A proline in a helix near the C-terminus marks this site on a glutathione transferase from Pseudomonadota. Its nonpolar ring lies among glutamates, with a loop following the helix and a stretch of the enzyme's N-terminal region alongside.

Target sequence: MTLELISFPLCPYVQRSVITLLHKQVGFKLTHIDLAHKPEWFLALSPMGKVPCLKIGTDTVLFESQVINEYLDETIAPALHPADPLERAQHRAWIAFGSEMIGDQFQMMIAQGEERFTAASRQLFDKLERLEKNMTGNHFFAGQNFSLVDAAYAPLFMRMEILHALRPLPRWEALGKLRRWTALLMELPEVAGSVTADFPERLRNYISEKGSLLLRSV

Starting minibinder, 94 residues: SNEDEAKKNKKKAKRLIKILRKLIAKIKADKLPLTEAEKKAIAPIEKVIEKVAAKLEILSDSAEDVDEFAMLVQSLEFDENALLYIIRKREARK

Computed backbone of the complex, before any changes:
Amino acid sequence: MTLELISFPLCPYVQRSVITLLHKQVGFKLTHIDLAHKPEWFLALSPMGKVPCLKIGTDTVLFESQVINEYLDETIAPALHPADPLERAQHRAWIAFGSEMIGDQFQMMIAQGEERFTAASRQLFDKLERLEKNMTGNHFFAGQNFSLVDAAYAPLFMRMEILHALRPLPRWEALGKLRRWTALLMELPEVAGSVTADFPERLRNYISEKGSLLLRSV
Amino acid sequence: SNEDEAKKNKKKAKRLIKILRKLIAKIKADKLPLTEAEKKAIAPIEKVIEKVAAKLEILSDSAEDVDEFAMLVQSLEFDENALLYIIRKREARK
């Protein structure tokens, strides 16, 4: 049964599923489309027109990155979610929290003016600080074992390091636990290899086209 | 055509295998010793290279193999990304 992920370049949500599939060592196809000019074959396949989506076989489509990763985890061993239902519900909550932060990060990175940047930055870093306080160990989210929470946060953290390198972010610098977690994730081939070597330059070019405050001299 | 696409992807996969082998050789030839994390990252890639190389010997250039070749190319590209990251990180430590 062929698995195909459909999204756009730079999408952090599809990257969650790329990381998960690479970790599970499962074959898949990754197809990028132009969101401004969605092809007819895609709209026929997914009338809602949402990305990322997972095509399973010839005509079955799942959307929502968290749903896609739940399906992949339930159907492809070994399971990355904990077996205990309460622990699993807590992991789902943190994944949903991470999805909100991806949105905040996007708004921060494309903000053209101080007001929008400050508002988005505040939302993002207030959430990151809550996550930092919740971290109890110095390894993956749930200890020694890689989980779907790790796959869900790796794209956010990878981009945070890229943005920090473009313009130092003192509130990111202060989050020692999250930065150690990021370093551990980036040592994994399924995380580091989930994007091309030129991904930082591609991201920089993208936010430059959007007029990002991050690239302006202060 | 699909047959032209399959042929292009098969050639690209063979080229990527050569590139991956060179990158691994470069990492192993470096005087800086491999970390345990690097050893754990490289070993599965070496296995994938040999598995894909063997598979390329039996796959035809037919339209039926278009998706198979495309998936092989993407798999090798992900492995290349991981090896290039290791190289950049090792260079930064120097």

Every structure and outcome here comes from structure prediction, and no binding has been measured.

At the start, binder Ala41 (helix 2) and Ala82 (helix 3) rest against that proline, target Pro189. Helix 3 supplies most of the interface, from Asp67, paired with target Lys29, to Lys89, paired with target Glu187. Each mutant is built on and compared with the baseline, the best design so far.

## Lys89 to Tyr

Changing binder Lys89 to Tyr, late in helix 3, is predicted to impair binding severely. Lysine forms a salt bridge with target Glu187, which tyrosine cannot do. However, the mutant cannot be placed reliably on the target, so its contacts offer no explanation. Lys89 stays.

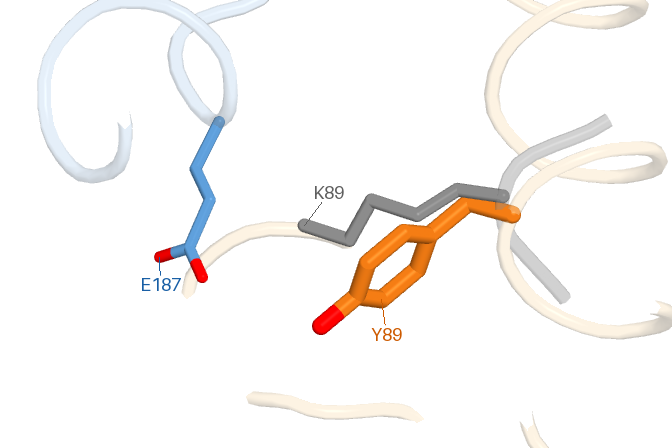
Lys89 to Tyr, overlaid on the earlier pose near target Glu187, with the old side chain gray, the new one orange and the target blue. Dashes in these pictures mark polar contacts in a single prediction; a bond that most other predictions lack is treated as absent in the text.

## Phe78 to Asn

With binder Phe78 to Asn, in helix 3, predicted affinity increases greatly. Phenylalanine lies against target Val18, Leu22 and Phe28. Asparagine keeps the Leu22 contact and hydrogen-bonds to the backbone of target Gly193, while binder Asp67 gains a hydrogen bond to target Thr2. A compact polar group may suit this spot beside exposed backbone better than a bulky ring. Asn78 enters the baseline.

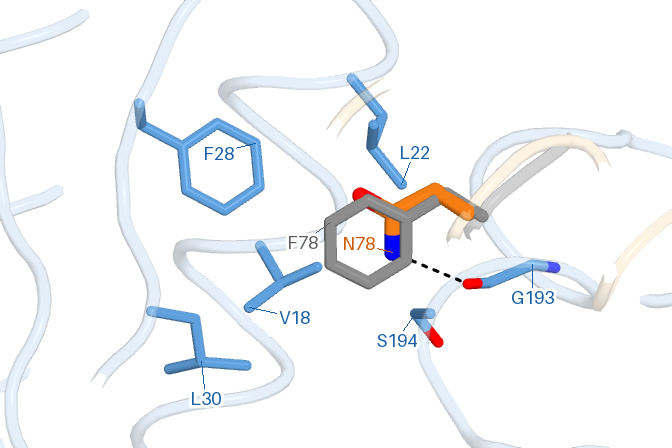
Phe78 to Asn among target Val18, Leu22, Phe28 and Gly193.

## Asn81 to Ser

Binder Asn81 to Ser, also in helix 3, leaves predicted affinity about the same. Serine still touches target Gly193 and Thr196 and hydrogen-bonds to the Val195 backbone. Asparagine's hydrogen bond to Gly193 disappears, apparently at little cost. The baseline keeps Asn81.

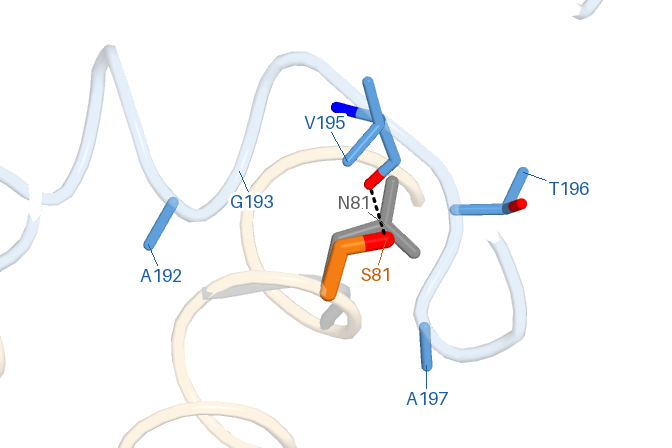
Asn81 to Ser beside target Gly193, Val195 and Thr196.

## Ala41 to Ser

In helix 2, binder Ala41 to Ser is predicted to diminish binding. Both residues contact target Pro189, and serine adds a hydrogen bond to the Glu187 backbone, so the contacts alone do not explain the loss. Stripping water from a hydroxyl may cost more than the new bond repays. Ala41 remains.

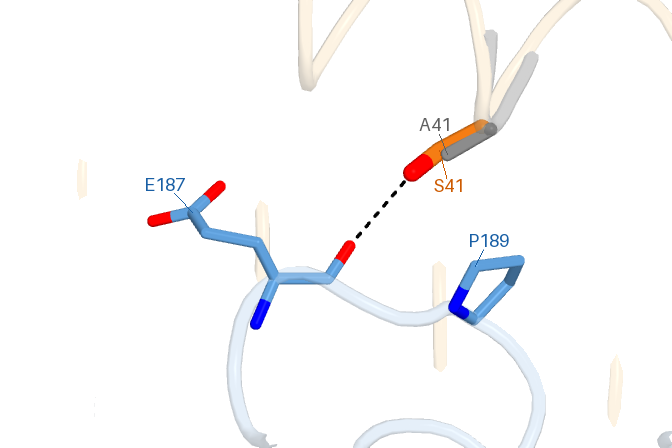
Ala41 to Ser next to target Glu187 and Pro189.

## Pro44 to Phe

Binder Pro44 to Phe, in helix 2, is predicted to improve binding. The proline has no lasting contact, whereas phenylalanine reaches target Gln25 and Pro189, and binder Ile45 now meets Pro189 too. The gain may come from longer reach, from removing a proline that strains the helix, or both. Phe44 is carried forward.

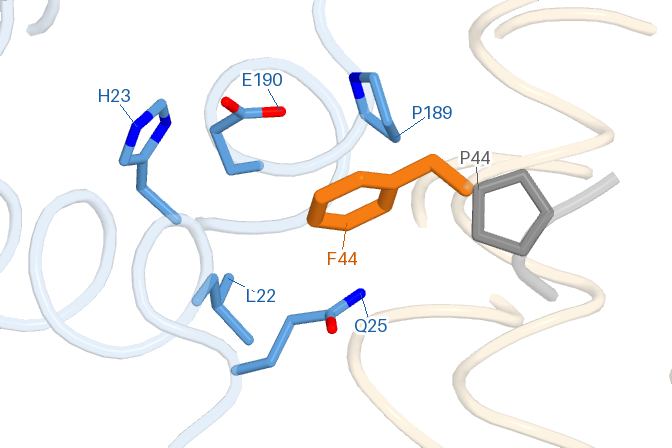
Pro44 to Phe with target His23, Gln25 and Pro189.

## Asp79 to Phe

Binder Asp79 to Phe, in helix 3, is predicted to boost binding. Aspartate makes no consistent contact, but the ring settles against target Leu22 and Pro189. Covering these nonpolar side chains, one from each end of the target's sequence, plausibly accounts for the gain. Phe79 joins the baseline.

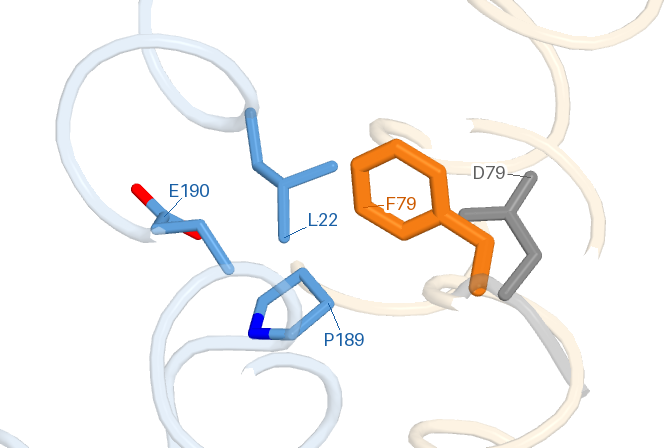
Asp79 to Phe near target Leu22, Pro189 and Glu190.

## Met71 to Tyr

With binder Met71 to Tyr, in helix 3, predicted affinity holds level. Both side chains touch target Thr2, Gly27, Phe28 and Lys29. Tyrosine adds a hydrogen bond to the target's Leu3 backbone, but binder Asp67 loses its hydrogen bond and salt bridge, so gains and losses may cancel. Met71 is retained.

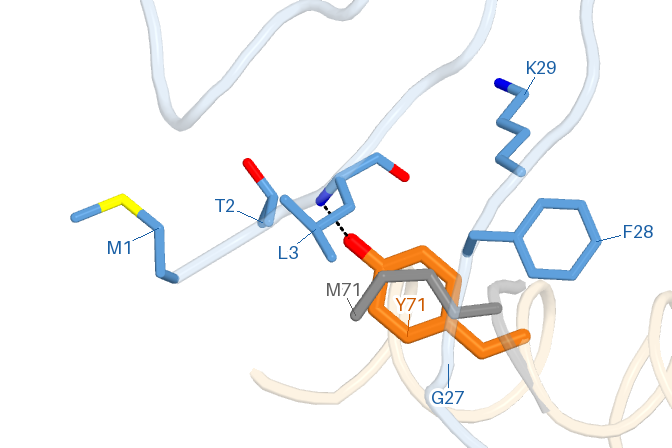
Met71 to Tyr beside target Thr2, Leu3, Phe28 and Lys29.

## Asp4 to Glu, Lys8 to Arg, Phe44 to Arg

Combining binder Asp4 to Glu, Lys8 to Arg and Phe44 to Arg makes no clear difference to predicted binding. The helix 1 positions, 4 and 8, do not engage the target before or after. Arg44 keeps target Pro189 and trades the ring's contacts with His23 and Gln25 for a salt bridge with Glu190. None is adopted.

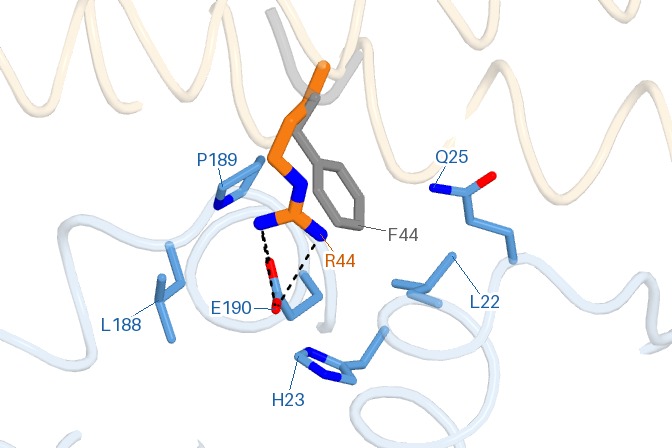
Phe44 to Arg with target His23, Gln25, Pro189 and Glu190.

## Lys89 to His

Binder Lys89 to His is predicted to leave binding essentially unchanged. The salt bridge with target Glu187 vanishes and nothing replaces it. That pairing therefore looks dispensable, and its loss is unlikely to explain the earlier tyrosine result. The baseline keeps lysine.

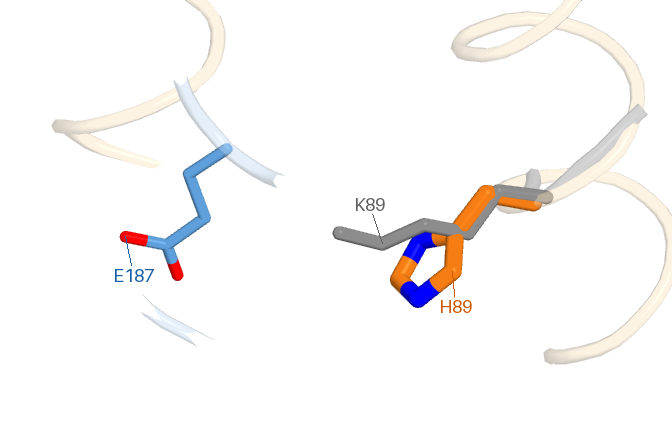
Lys89 to His near target Glu187.

## Phe44 to Arg

On its own, binder Phe44 to Arg leaves predicted affinity much as it was. Arginine again contacts target Pro189 and pairs with Glu190, while binder Val48 loses touch with target Gln25. Arginine's long hydrocarbon stem may partly stand in for the ring. Phe44 stays.

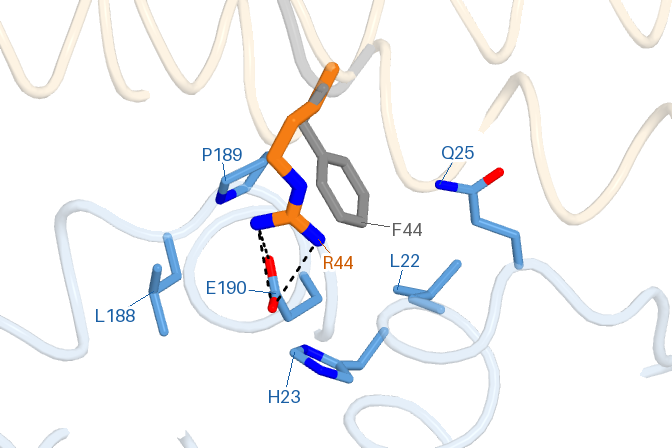
Phe44 to Arg beside target Gln25, Pro189 and Glu190.

## Arg88 to Phe

Binder Arg88 to Phe, in helix 3, has no appreciable effect on predicted binding. Arginine hydrogen-bonds to the backbone of target Ala197, while phenylalanine finds no stable partner, suggesting that this bond contributes little. The baseline is unchanged.

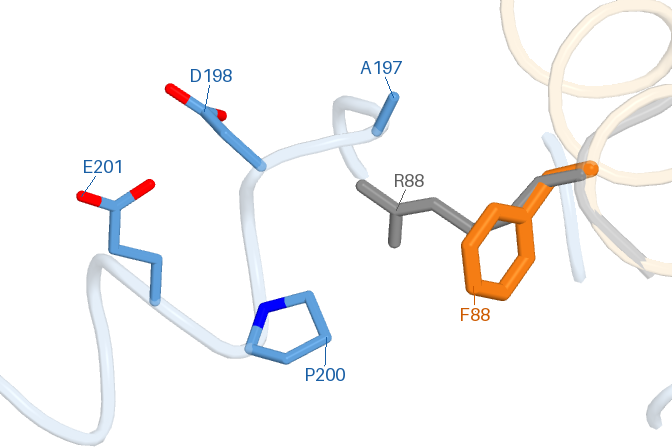
Arg88 to Phe near target Ala197 and Asp198.

## Lys51 to Leu, Asn78 to Ser, Ala82 to Leu

With binder Lys51 to Leu, Asn78 to Ser and Ala82 to Leu, predicted affinity decreases sharply. The binder shifts on the target, and position 51, in helix 2, loses its hydrogen bond to target Gln25. Ser78 leaves target Leu22 and Gly193 for the backbone of Ala192, Val195 and Ala197. Leu82 touches target Glu187 and Ala192 as well as Pro189. Leucine may be too large for alanine's place, but no single substitution can be blamed. All are dropped.

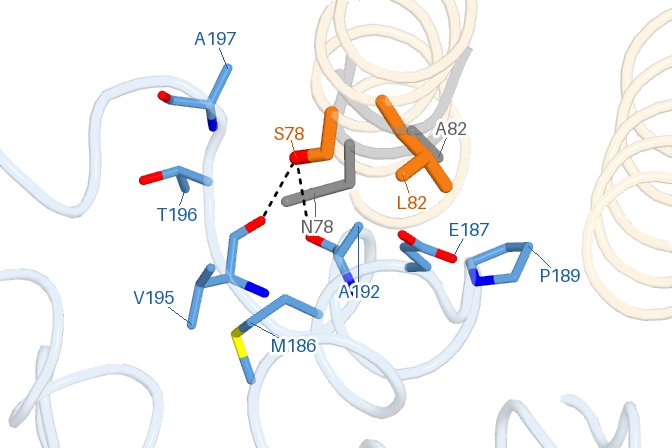
Asn78 to Ser and Ala82 to Leu, with the old binder overlaid on the new pose, near target Glu187, Pro189, Ala192 and Val195.

## Asp67 to Pro, Ser75 to Thr, Ala82 to Leu

Together, binder Asp67 to Pro, Ser75 to Thr and Ala82 to Leu, all in helix 3, are predicted to diminish binding greatly. Pro67 touches target Lys29 but forfeits the salt bridge and the hydrogen bond to Thr2. Thr75 meets target Leu22 and Gly193, and Leu82 again extends to Glu187. The binder shifts here too, casting suspicion on the shared Leu82, though it is never tested alone. The baseline stands.

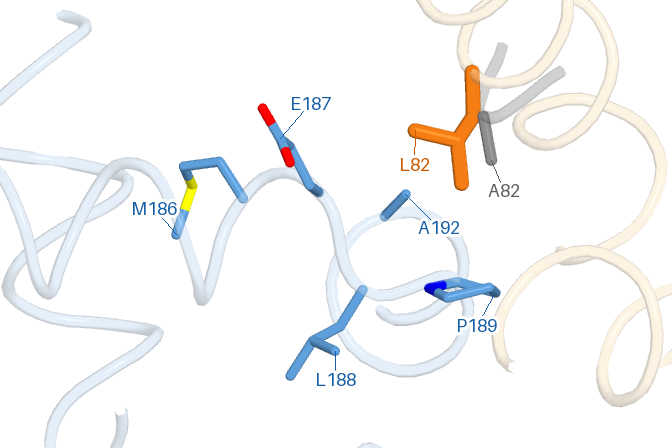
Ala82 to Leu, with the old binder overlaid on the new pose, beside target Glu187 and Pro189.

## Phe44 to Tyr, Ala70 to Glu, Gln74 to Glu

The mutant carrying binder Phe44 to Tyr, Ala70 to Glu and Gln74 to Glu is predicted to impair binding. Tyr44 adds hydrogen bonds to the backbone of target Leu22 and His23. In helix 3, Glu70 gains a salt bridge with target Lys29, while Glu74 keeps target Phe28 but loses Leu30. Partly burying new polar groups may outweigh the added bonds, although the effects cannot be separated. None is kept.

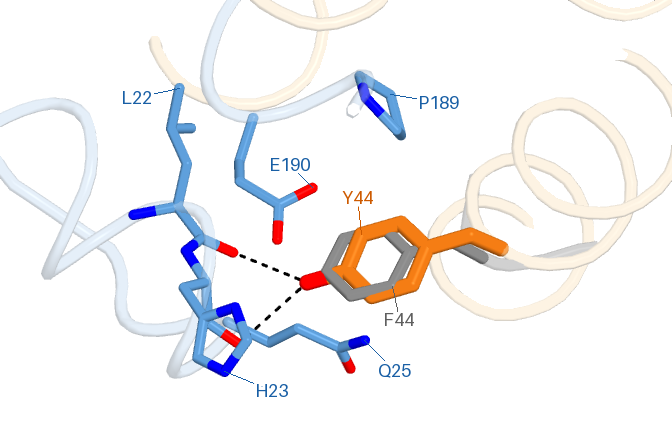
Phe44 to Tyr with target Leu22, His23, Gln25 and Pro189.

## Asp65 to Asn, Ser75 to Leu, Asn81 to Tyr

The mutant carrying binder Asp65 to Asn, Ser75 to Leu and Asn81 to Tyr is predicted to improve binding. Position 65, in a loop, has no persistent contact either way. Where Ser75 only grazes the target, leucine lies against Gln25, Val26 and Gly27. Tyr81 keeps target Gly193 and Val195 and adds Thr196, and the backbones of binder Met71 and target Phe28 now hydrogen-bond. Fuller coverage of the target's loops is a plausible cause, but the credit belongs to the set, which becomes the baseline.

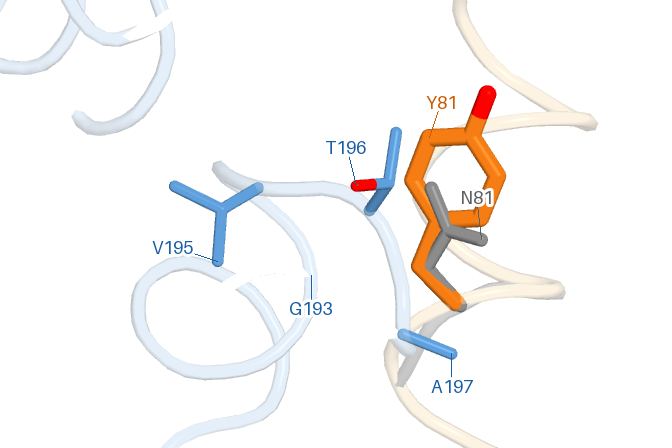
Asn81 to Tyr along target Gly193, Val195 and Thr196.

## Ala70 to Ile, Tyr85 to Phe, Arg88 to Phe

With binder Ala70 to Ile, Tyr85 to Phe and Arg88 to Phe, all in helix 3, predicted affinity is about unchanged. Ile70 still touches target Lys29, and Phe88 lets go of target Ala197. Phe85 keeps target Met186 and Ala192, suggesting that the ring suffices for those contacts. These substitutions are not carried forward.

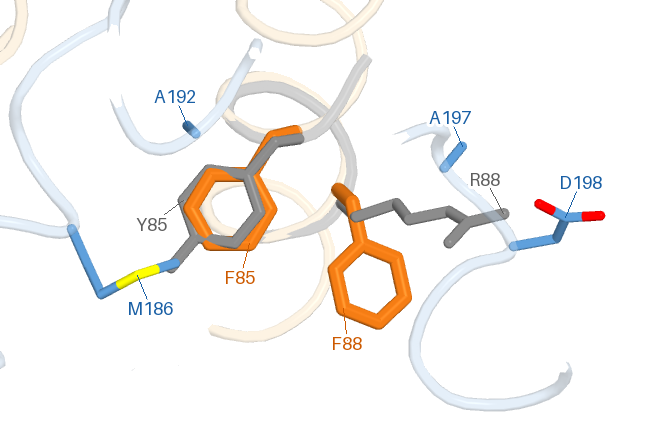
Tyr85 to Phe and Arg88 to Phe near target Met186, Ala192 and Ala197.

## What this target favors

The best design carries Pro44 to Phe, Asp65 to Asn, Ser75 to Leu, Phe78 to Asn, Asp79 to Phe and Asn81 to Tyr. Its interface is modelled with confidence, and its predicted binding is far better than that of the start.

Final sequence: SNEDEAKKNKKKAKRLIKILRKLIAKIKADKLPLTEAEKKAIAFIEKVIEKVAAKLEILSDSAENVDEFAMLVQLLENFEYALLYIIRKREARK

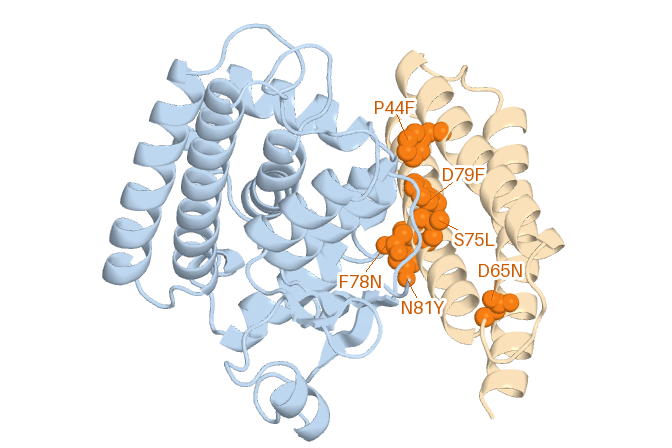
The final complex, with the target pale blue, the binder pale orange and side chains that differ from the start as orange spheres.

The predictions favor nonpolar cover around target Pro189 and Leu22. On the binder, that means alanine at 41, phenylalanine at 79 and a side chain with reach at 44, where phenylalanine and arginine do about equally well. The largest predicted gain comes at binder position 78, where asparagine, bonding to target backbone, is much preferred to phenylalanine. Binder Leu75 and Tyr81, which lie against the target's loops, are favored as a set with Asn65.

Binder Arg88 and Lys89 can each lose their polar contact at little predicted cost, and position 71 accepts methionine or tyrosine. The predictions argue against serine at 41, tyrosine at 89, the combination of Tyr44, Glu70 and Glu74, and, less certainly, leucine in place of Ala82. On this surface, an extra hydrogen bond or salt bridge does not reliably increase predicted affinity, and the fit of each side chain appears to matter more.